Target, the ATP-cone from Caloramator: MKVIKKDGRVEEFYKDKIITSIENASDDVKEPLTMSDVENVVREVEKNLLNLNKKEVTTHEIRQVIIEVLKNFGFNDVAEAYKNFI

Starting antibody Fv: VH: EVQLVESGGGLVQPGRSLRLSCTTSGFTLSDYTMSWFRQAPGKGLEWVGFIKNKFKKYTAEYAAFVKGRFTISRDDSRSIAYLQMTSLKPEDTAVYYCSRLDNNLLAFEYWGQGTLVTVSS VL: DILMTQTPLSLSVTPGQPASISCKSSQSLENDMGATLVYWYLQKPGQSPQLLIYEVSNRASGVPERFSGSGSGTDFTLKIRRVEAEDVGVYYCMQLNEESVTFGQGTKVEIK

Structure prediction before any mutation:
């Protein structure tokens, strides 16, 4: 479990919040991700966050990694929903 | 380059209507949430409302003070967003700005120059 | 309704000295996506607002490193490490969520 810097302070890694955020974006599209898809995406997100070689990352950095992983897996509708959160 | 230009402001009498335009260029309008803000003379910034992008089905939200008097709409084919104001009151006197919500930053980075609306008898 | 309360409302600063502006929300601003959408804007005299800080602590493009944002929950701060003459104007904090946008009252920063 990686320590994630958030909003200018250190916070514990919150993998569950990442999962929830992806599921929320997935619920906004015509073909939502399966549970297996979400698990695979989250695994790759964690790998990419580790490859940044930082002990702390911002929520903005996490958001950008999630968007890129979703696109790389071909989940473009979910990536667009995640990108267009507001 | 992203550009936003507000127009349609002027002097109107209380109780009348006015439509403001936000003419945009340099981006595909349908991809973006568009917001209207205002600033009364000598006062702070105030949110009026926003109309969401195509991914959020163009739904709109408004500040409480609007109370159904204003409607935000968009014509994506012409790259224009609108603020239709009705039942205008003297307290609606302000410079009105439009801005685009950048969907990478999740921020209103680009603002127009503003258009002045004066509601006075 | 979310309220954003800025303090102080006015600040007179000697050039080269630090400045700090506080913004307090009426409720926690962390959303279901884990993001806190709090912003700082500068409106220089006669100009449209310009974005300084997005998502609490990220500097917008072209914003000098002397500006920094921080905070969490309900308490947020903009700091200017060494104020310069070009920093004069009114500073606003702002929150964004799916339903609303709320500005603080503004803090007028002047050089003395």
């Amino acid at each position: 479990m990686k320590v994630i810097k958030k909003d200018g302070r250190v916070e514990e890694f919150y993998k569950d919040k990442i999962i929830t955020s992806i599921e929320n974006a997935s619920d906004d599209v015509k073909e939502p991700l399966t549970m297996s898809d979400v698990e695979n995406v989250v695994r790759e997100v964690e790998k990419n966050l580790l490859n940044l070689n930082k002990k702390e990352v911002t929520t903005h950095e996490i958001r950008q990694v999630i968007i890129e992983v979703l696109k790389n897996f071909g989940f473009n509708d979910v990536a667009e929903a995640y990108k267009n959160f507001i | 380059e992203v550009q936003l230009v507000e127009s349609g402001g002027g002097l109107v009498q209380p109780g009348r209507s006015l439509r403001l335009s936000c003419t945009t260029s340099g981006f595909t309008l349908s991809d973006y949430t568009m917001s209207w803000f205002r600033q009364a003379p000598g006062k702070g910034l105030e949110w009026v409302g926003f109309i969401k992008n195509k991914f959020k089905k163009y739904t709109a939200e408004y500040a409480a003070f609007v109370k159904g008097r204003f409607t935000i709409s968009r014509d994506d084919s012409r790259s224009i967003a609108y603020l239709q104001m009705t039942s205008l009151k003297p307290e609606d006197t302000a410079v009105y700005y439009c801005s685009r919500l950048d969907n990478n930053l999740l921020a209103f980075e680009y603002w127009g120059q503003g258009t002045l609306v004066t509601v006075s008898s | 309704d979310i309220l954003m309360t800025q303090t102080p409302l006015s600040l007179s600063v000697t050039p080269g000295q630090p400045a700090s502006i506080s913004c307090k929300s009426s409720q926690s601003l962390e959303n279901d996506m884990g993001a806190t959408l709090v912003y700082w804007y500068l409106q220089k005299p006669g100009q449209s607002p310009q974005l300084l800080i997005y998502e609490v602590s990220n500097r917008a493009s072209g914003v000098p490193e002397r500006f920094s944002g921080s905070g969490s929950g309900t308490d947020f701060t903009l700091k200017i490490r060494r104020v310069e003459a070009e920093d004069v104007g009114v500073y606003y904090c702002m929150q964004l969520n799916e339903e609303s946008v709320t500005f603080g009252q503004g803090t007028k920063v002047e050089i003395k």

The site comprised helical target residues between Tyr14 and Asp28 and between Thr59 and Ile66, together with the end of the chain shown, through Phe85 and Ile86. In the starting design, CDR-H2, CDR-H3, CDR-L1 and CDR-L3 converged on that end, while VH Lys56 and VL Glu30 formed salt bridges with target Asp28 and Lys17. Numbering is sequential along each chain, and residues without a VH or VL label belong to the target. All structures and outcomes were computed from structure predictions, and none was measured in an assay.

The first mutant, VH Leu106→Glu, ranked far lower than the starting design. The CDR-H3 leucine had packed against Arg63 and Phe85, whereas the mutant could not be placed reliably on the target. Despite the nearby arginine, a carboxylate was probably a poor substitute for a nonpolar side chain beside an aromatic ring.

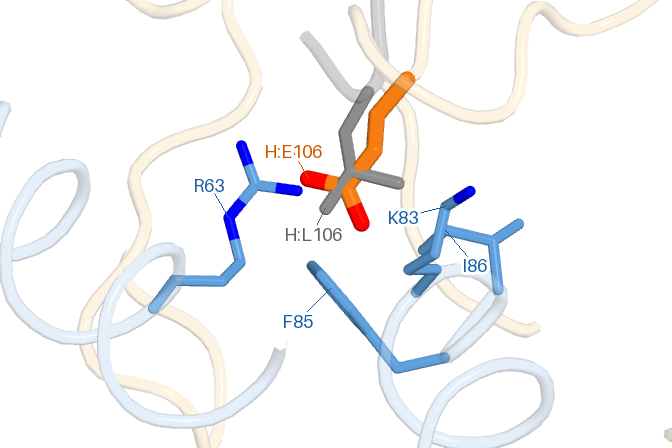
VH Leu106→Glu near Arg63, Lys83, Phe85 and Ile86, with the old side chain gray, the new one orange and target residues blue. Only one of the repeated predictions is pictured each time, with dashes for its possible hydrogen bonds; the text follows the consensus of the predictions, so the two can differ.

VL Tyr54→Thr left the ranking about the same and was not kept. This framework tyrosine had rested on His60, and the shorter threonine made no consistent contact, suggesting that the interaction contributed little.

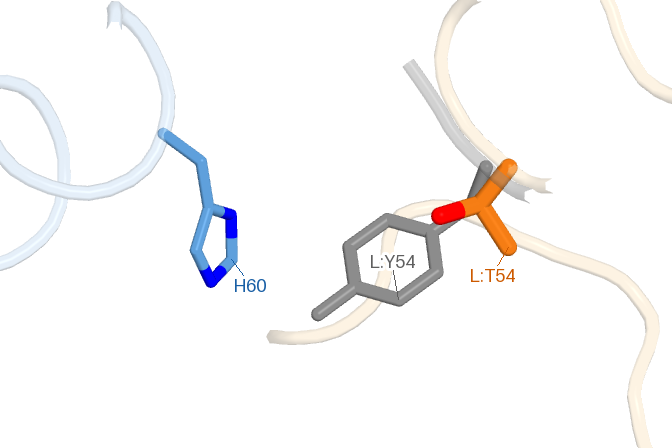
VL Tyr54→Thr beside His60.

With VL Leu96→Ile, the ranking was again essentially unchanged, and the starting design was retained. Both isomers packed against Ile86 from CDR-L3. Elsewhere, VH Phe55 lost Asn84, VH Lys56 lost Ile86, and VH Asp31 approached the like-charged Glu80, with no evident net cost.

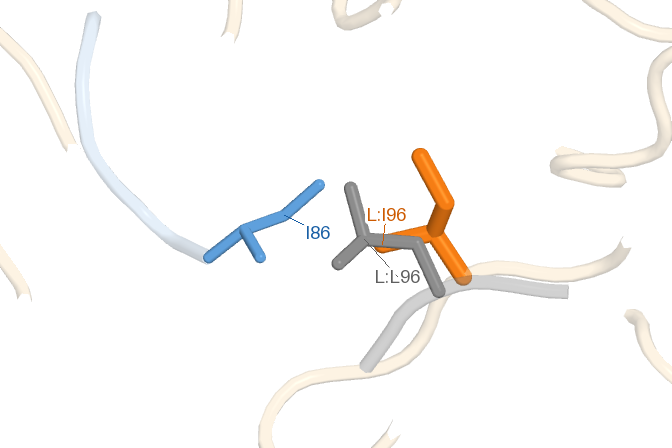
VL Leu96→Ile beside Ile86.

VL Gly34→Phe ranked higher and became the best design so far. The CDR-L1 glycine had only grazed Tyr14 and Thr59. The phenylalanine packed against Lys17, Ile18, Ser21, Thr59, Ile62, Arg63 and Ile66, apparently filling a pocket between helices lined by isoleucines and the aliphatic parts of polar side chains. VL Ala35 also reached Phe85, and VH Lys56 hydrogen-bonded to that residue's backbone. These gains seemed to outweigh the loss of CDR-H3 contacts with Arg63.

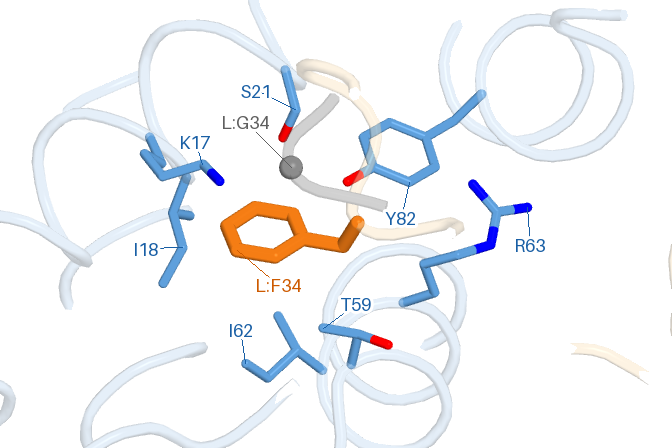
VL Gly34→Phe among Lys17, Ile18, Ser21, Thr59, Ile62, Arg63 and Tyr82.

VH Asn104→Asp made no appreciable difference to the ranking and was set aside. A hydrogen bond from this CDR-H3 position to Lys83 became a salt bridge, while VH Phe55 lost Glu80. Pairing charges may gain little when both must give up bound water.

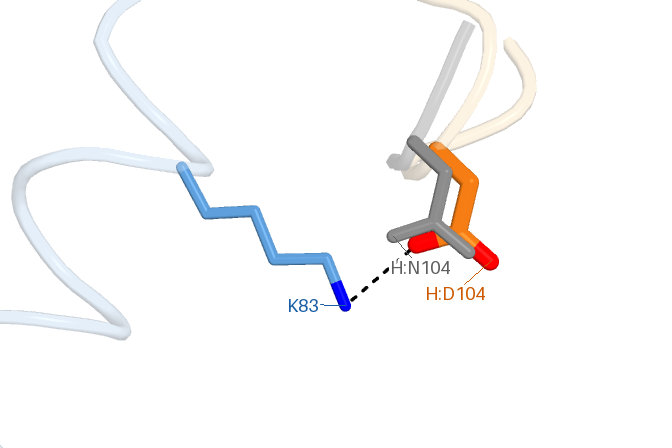
VH Asn104→Asp beside Lys83.

Together, VH Asn104→Asp and VH Leu105→Pro were predicted to stabilize the complex, and both were carried forward. The aspartate now packed against Lys83 as well as forming the salt bridge. VH Asn103 gained Asn84, VH Leu106 gained Ile86 and VL Asn31 gained Phe85, although VH Asn53 and VH Phe55 lost contacts. Neither leucine nor proline at VH 105 consistently touched the target. Since the aspartate alone had been neutral, the proline may have helped by constraining the loop, but it was not tested alone.

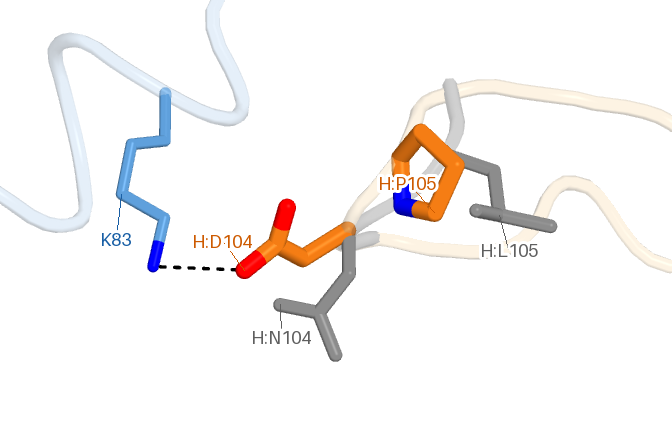
VH Asn104→Asp and VH Leu105→Pro near Lys83, with the old binder laid onto the new pose.

VL Asn97→Leu ranked lower than the best design so far. Both side chains only brushed Ile86 from CDR-L3, so the contacts did not explain the decline.

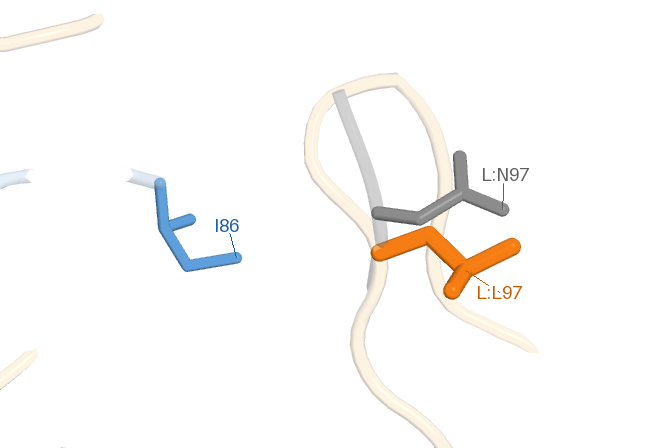
VL Asn97→Leu near Ile86.

The ranking also fell with VL Glu30→Asp. The CDR-L1 glutamate had by now come to lie against Lys2, whereas the aspartate had no persistent partner. With the same charge but one methylene fewer, it probably lacked the reach.

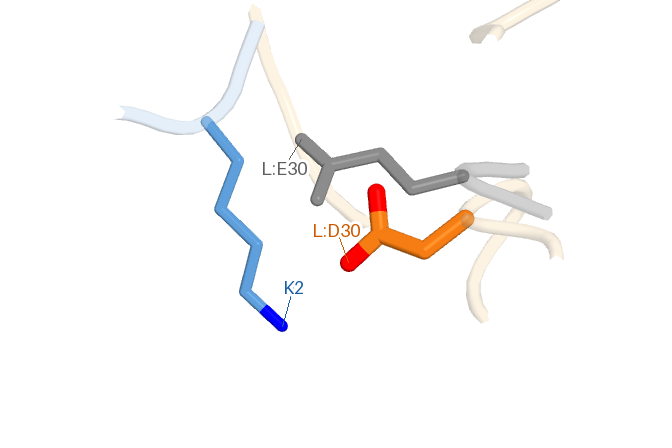
VL Glu30→Asp near Lys2.

Combining VL Glu30→Asp with VL Phe34→Gly gave a far lower ranking. The Lys2 contact disappeared again, and the glycine only skimmed Tyr14, Lys17 and Thr59. The pose shifted, restoring some starting contacts with Asn84 and His60 but breaking the hydrogen bond from VH Lys56 to the Phe85 backbone. The drop exceeded that from the aspartate alone, pointing to the emptied pocket as an added cost.

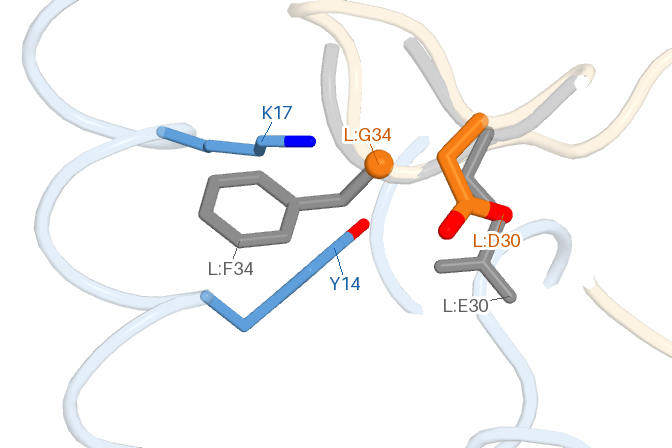
VL Phe34→Gly and VL Glu30→Asp near Tyr14 and Lys17, with the old binder laid onto the new pose.

VL Phe34→Ser was predicted to destabilize the complex greatly. The extensive packing of the ring gave way to an uncertain pose. A small, polar side chain presumably could not cover Ile18, Ile62 and Ile66.

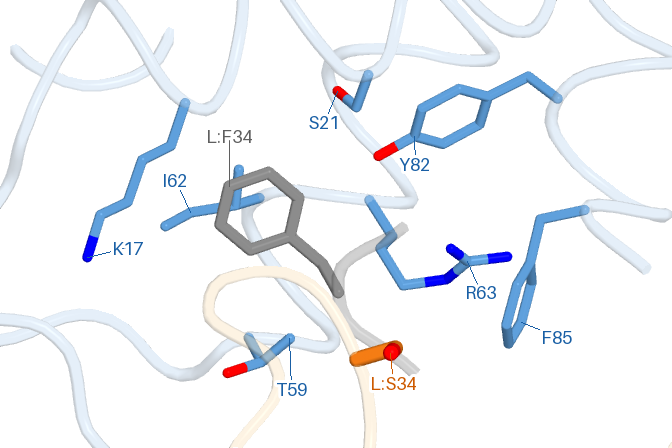
VL Phe34→Ser among Lys17, Ser21, Thr59, Ile62, Arg63, Tyr82 and Phe85.

The mutant carrying VL Asp32→Asn ranked lower. Both residues made only glancing contact with Lys17, Ser21 and Asn24, and VH Asn53 regained its hydrogen bond to Asn84. Losing a negative charge near Lys17 might have mattered, but the contacts offered no clear cause.

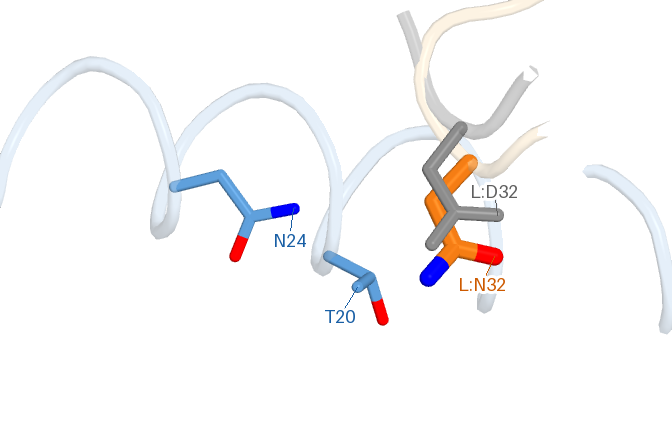
VL Asp32→Asn near Thr20 and Asn24.

VH Leu101→Pro fell far below the best design so far. Proline still packed against Ile86, but the pose moved. VH Asp104 lost its salt bridge and packing with Lys83, and VH Lys56 lost its bond to the Phe85 backbone. New hydrogen bonds from VH Thr33 and VH Asn53 did not compensate. Proline's restricted backbone may have distorted CDR-H3 at this position.

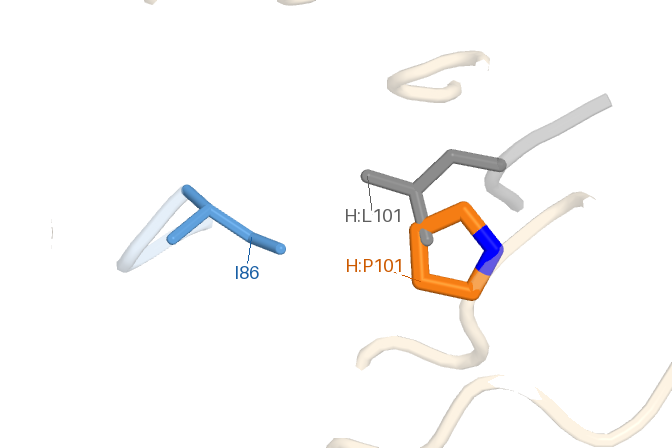
VH Leu101→Pro beside Ile86.

Substituting VL Leu96→Met lowered the ranking. Unlike leucine and the earlier isoleucine, methionine did not maintain contact with Ile86. A compact, branched side chain therefore seemed to fit better here than a flexible, linear one.

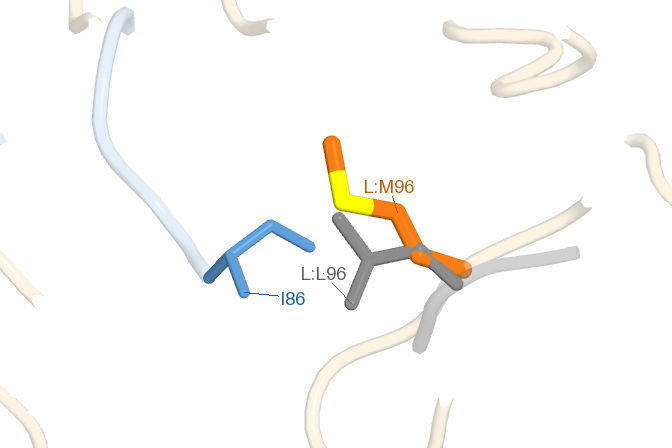
VL Leu96→Met near Ile86.

The pair VH Asn103→Ser and VL Leu37→Met ranked lower. The asparagine had packed against Asn84, whereas the smaller serine only grazed Lys83 and Asn84. In CDR-L1, methionine preserved the leucine's contacts with Phe85 and Ile86. The visible loss was thus at VH 103, although the two effects could not be separated.

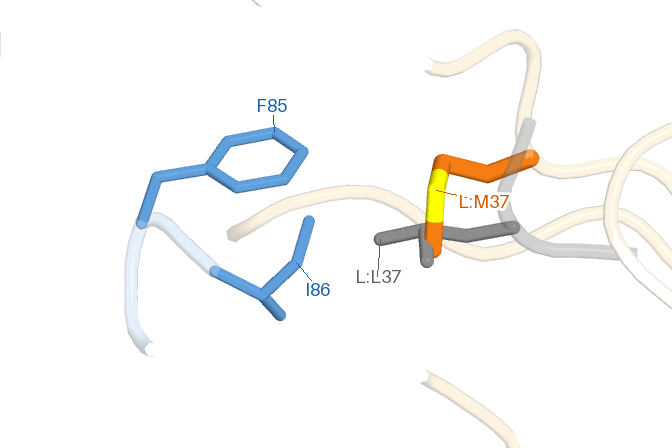
VL Leu37→Met beside Phe85 and Ile86.

On its own, VL Phe34→Gly ranked far lower. With the ring gone from between the helices, no dependable pose was found. This reversion showed how heavily the modelled complex relied on the phenylalanine, even with the two CDR-H3 edits present.

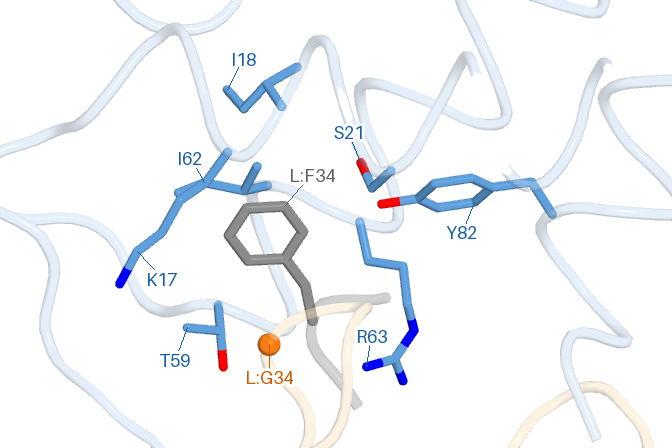
VL Phe34→Gly among Lys17, Ile18, Ser21, Thr59, Ile62, Arg63 and Tyr82.

VH Phe55→Met ranked higher and joined the best design so far. The CDR-H2 phenylalanine had been without a regular partner since the paired edits at VH 104 and 105. Methionine packed against Ala81, perhaps because its flexible chain could reach a small nonpolar patch that the rigid ring could not.

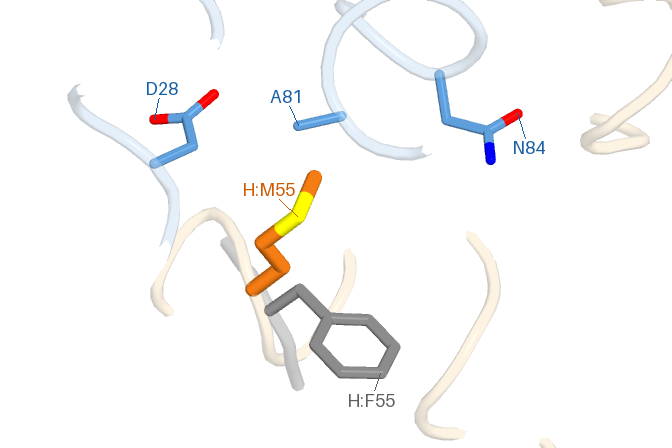
VH Phe55→Met near Asp28, Ala81 and Asn84.

VH Leu106→His together with VL Glu30→Val was predicted to be strongly destabilizing. Histidine did not sustain the leucine's packing on Phe85 and Ile86, and VH Lys52 and VL Glu98 also lost Ile86. VL 30 was marginal on both counts, with glutamate brushing Met1 and Thr59 and valine brushing Thr59. The result was consistent with a need for a nonpolar residue at VH 106, though removing the VL charge may have contributed.

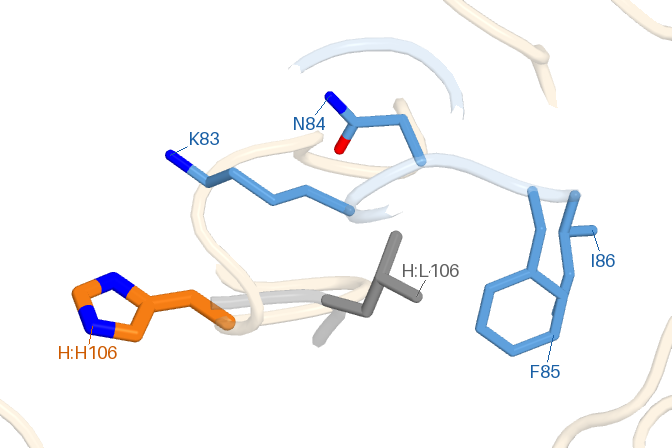
VH Leu106→His near Lys83, Asn84, Phe85 and Ile86.

The mutant with VL Phe34→Leu and VL Leu37→Gln ranked far lower. Leucine at VL 34 kept Lys17, Ile18 and Ile62 and made a backbone hydrogen bond with Tyr14, but missed Ser21, Thr59, Arg63 and Ile66. The polar glutamine lost hold of Phe85 and Ile86. The pose shifted, and the salt bridge from VH Asp104 to Lys83 broke. Both nonpolar patches were less well covered, so neither edit could be singled out.

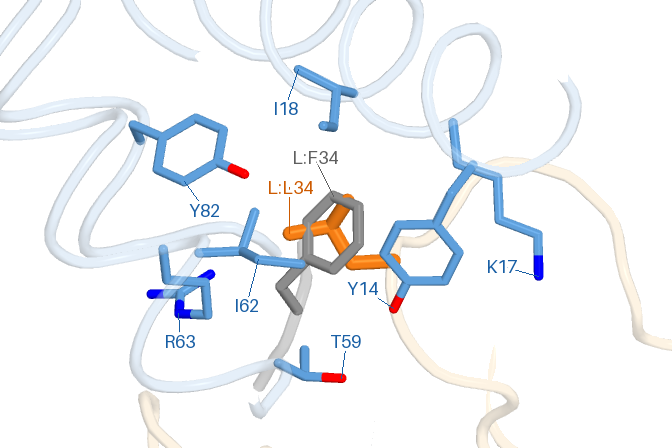
VL Phe34→Leu among Tyr14, Lys17, Ile18, Thr59, Ile62, Arg63 and Tyr82.

The best design overall carried VL Gly34→Phe, VH Asn104→Asp, VH Leu105→Pro and VH Phe55→Met. It ranked far higher than the starting design, and its interface was predicted with confidence.

Final design: VH: EVQLVESGGGLVQPGRSLRLSCTTSGFTLSDYTMSWFRQAPGKGLEWVGFIKNKMKKYTAEYAAFVKGRFTISRDDSRSIAYLQMTSLKPEDTAVYYCSRLDNDPLAFEYWGQGTLVTVSS VL: DILMTQTPLSLSVTPGQPASISCKSSQSLENDMFATLVYWYLQKPGQSPQLLIYEVSNRASGVPERFSGSGSGTDFTLKIRRVEAEDVGVYYCMQLNEESVTFGQGTKVEIK

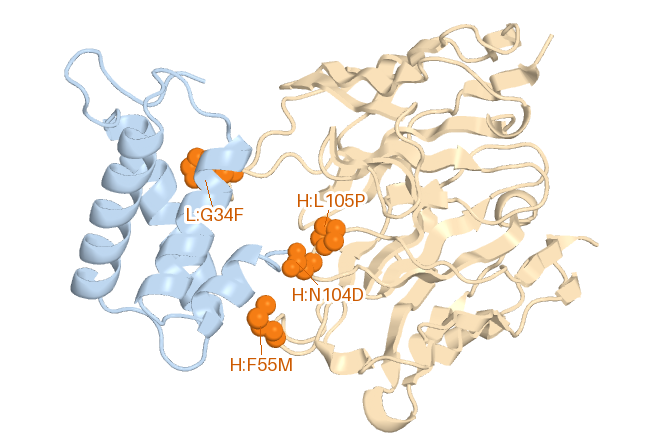
The final complex, with the target pale blue, the binder pale orange and the side chains that differ from the start as orange spheres.

The predictions favored a binder that covered two nonpolar patches. The pocket around Ile18, Ile62 and Ile66 was best served by a large aromatic residue, phenylalanine at VL 34. Phe85 and Ile86 favored aliphatic partners, supplied by leucines at VH 101, VH 106, VL 37 and VL 96, the last of which also tolerated isoleucine. Around these patches, the preferred design had methionine at VH 55 against Ala81, lysine at VH 56 paired with Asp28, and aspartate at VH 104 paired with Lys83, the aspartate improving the ranking only alongside proline at VH 105. The predictions also favored keeping VL Glu30, VL Asp32 and VL Asn97. They argued against small residues at VL 34, proline at VH 101, methionine at VL 96 and glutamate at VH 106, and, less directly, against other polar replacements for the leucines facing Phe85 and Ile86.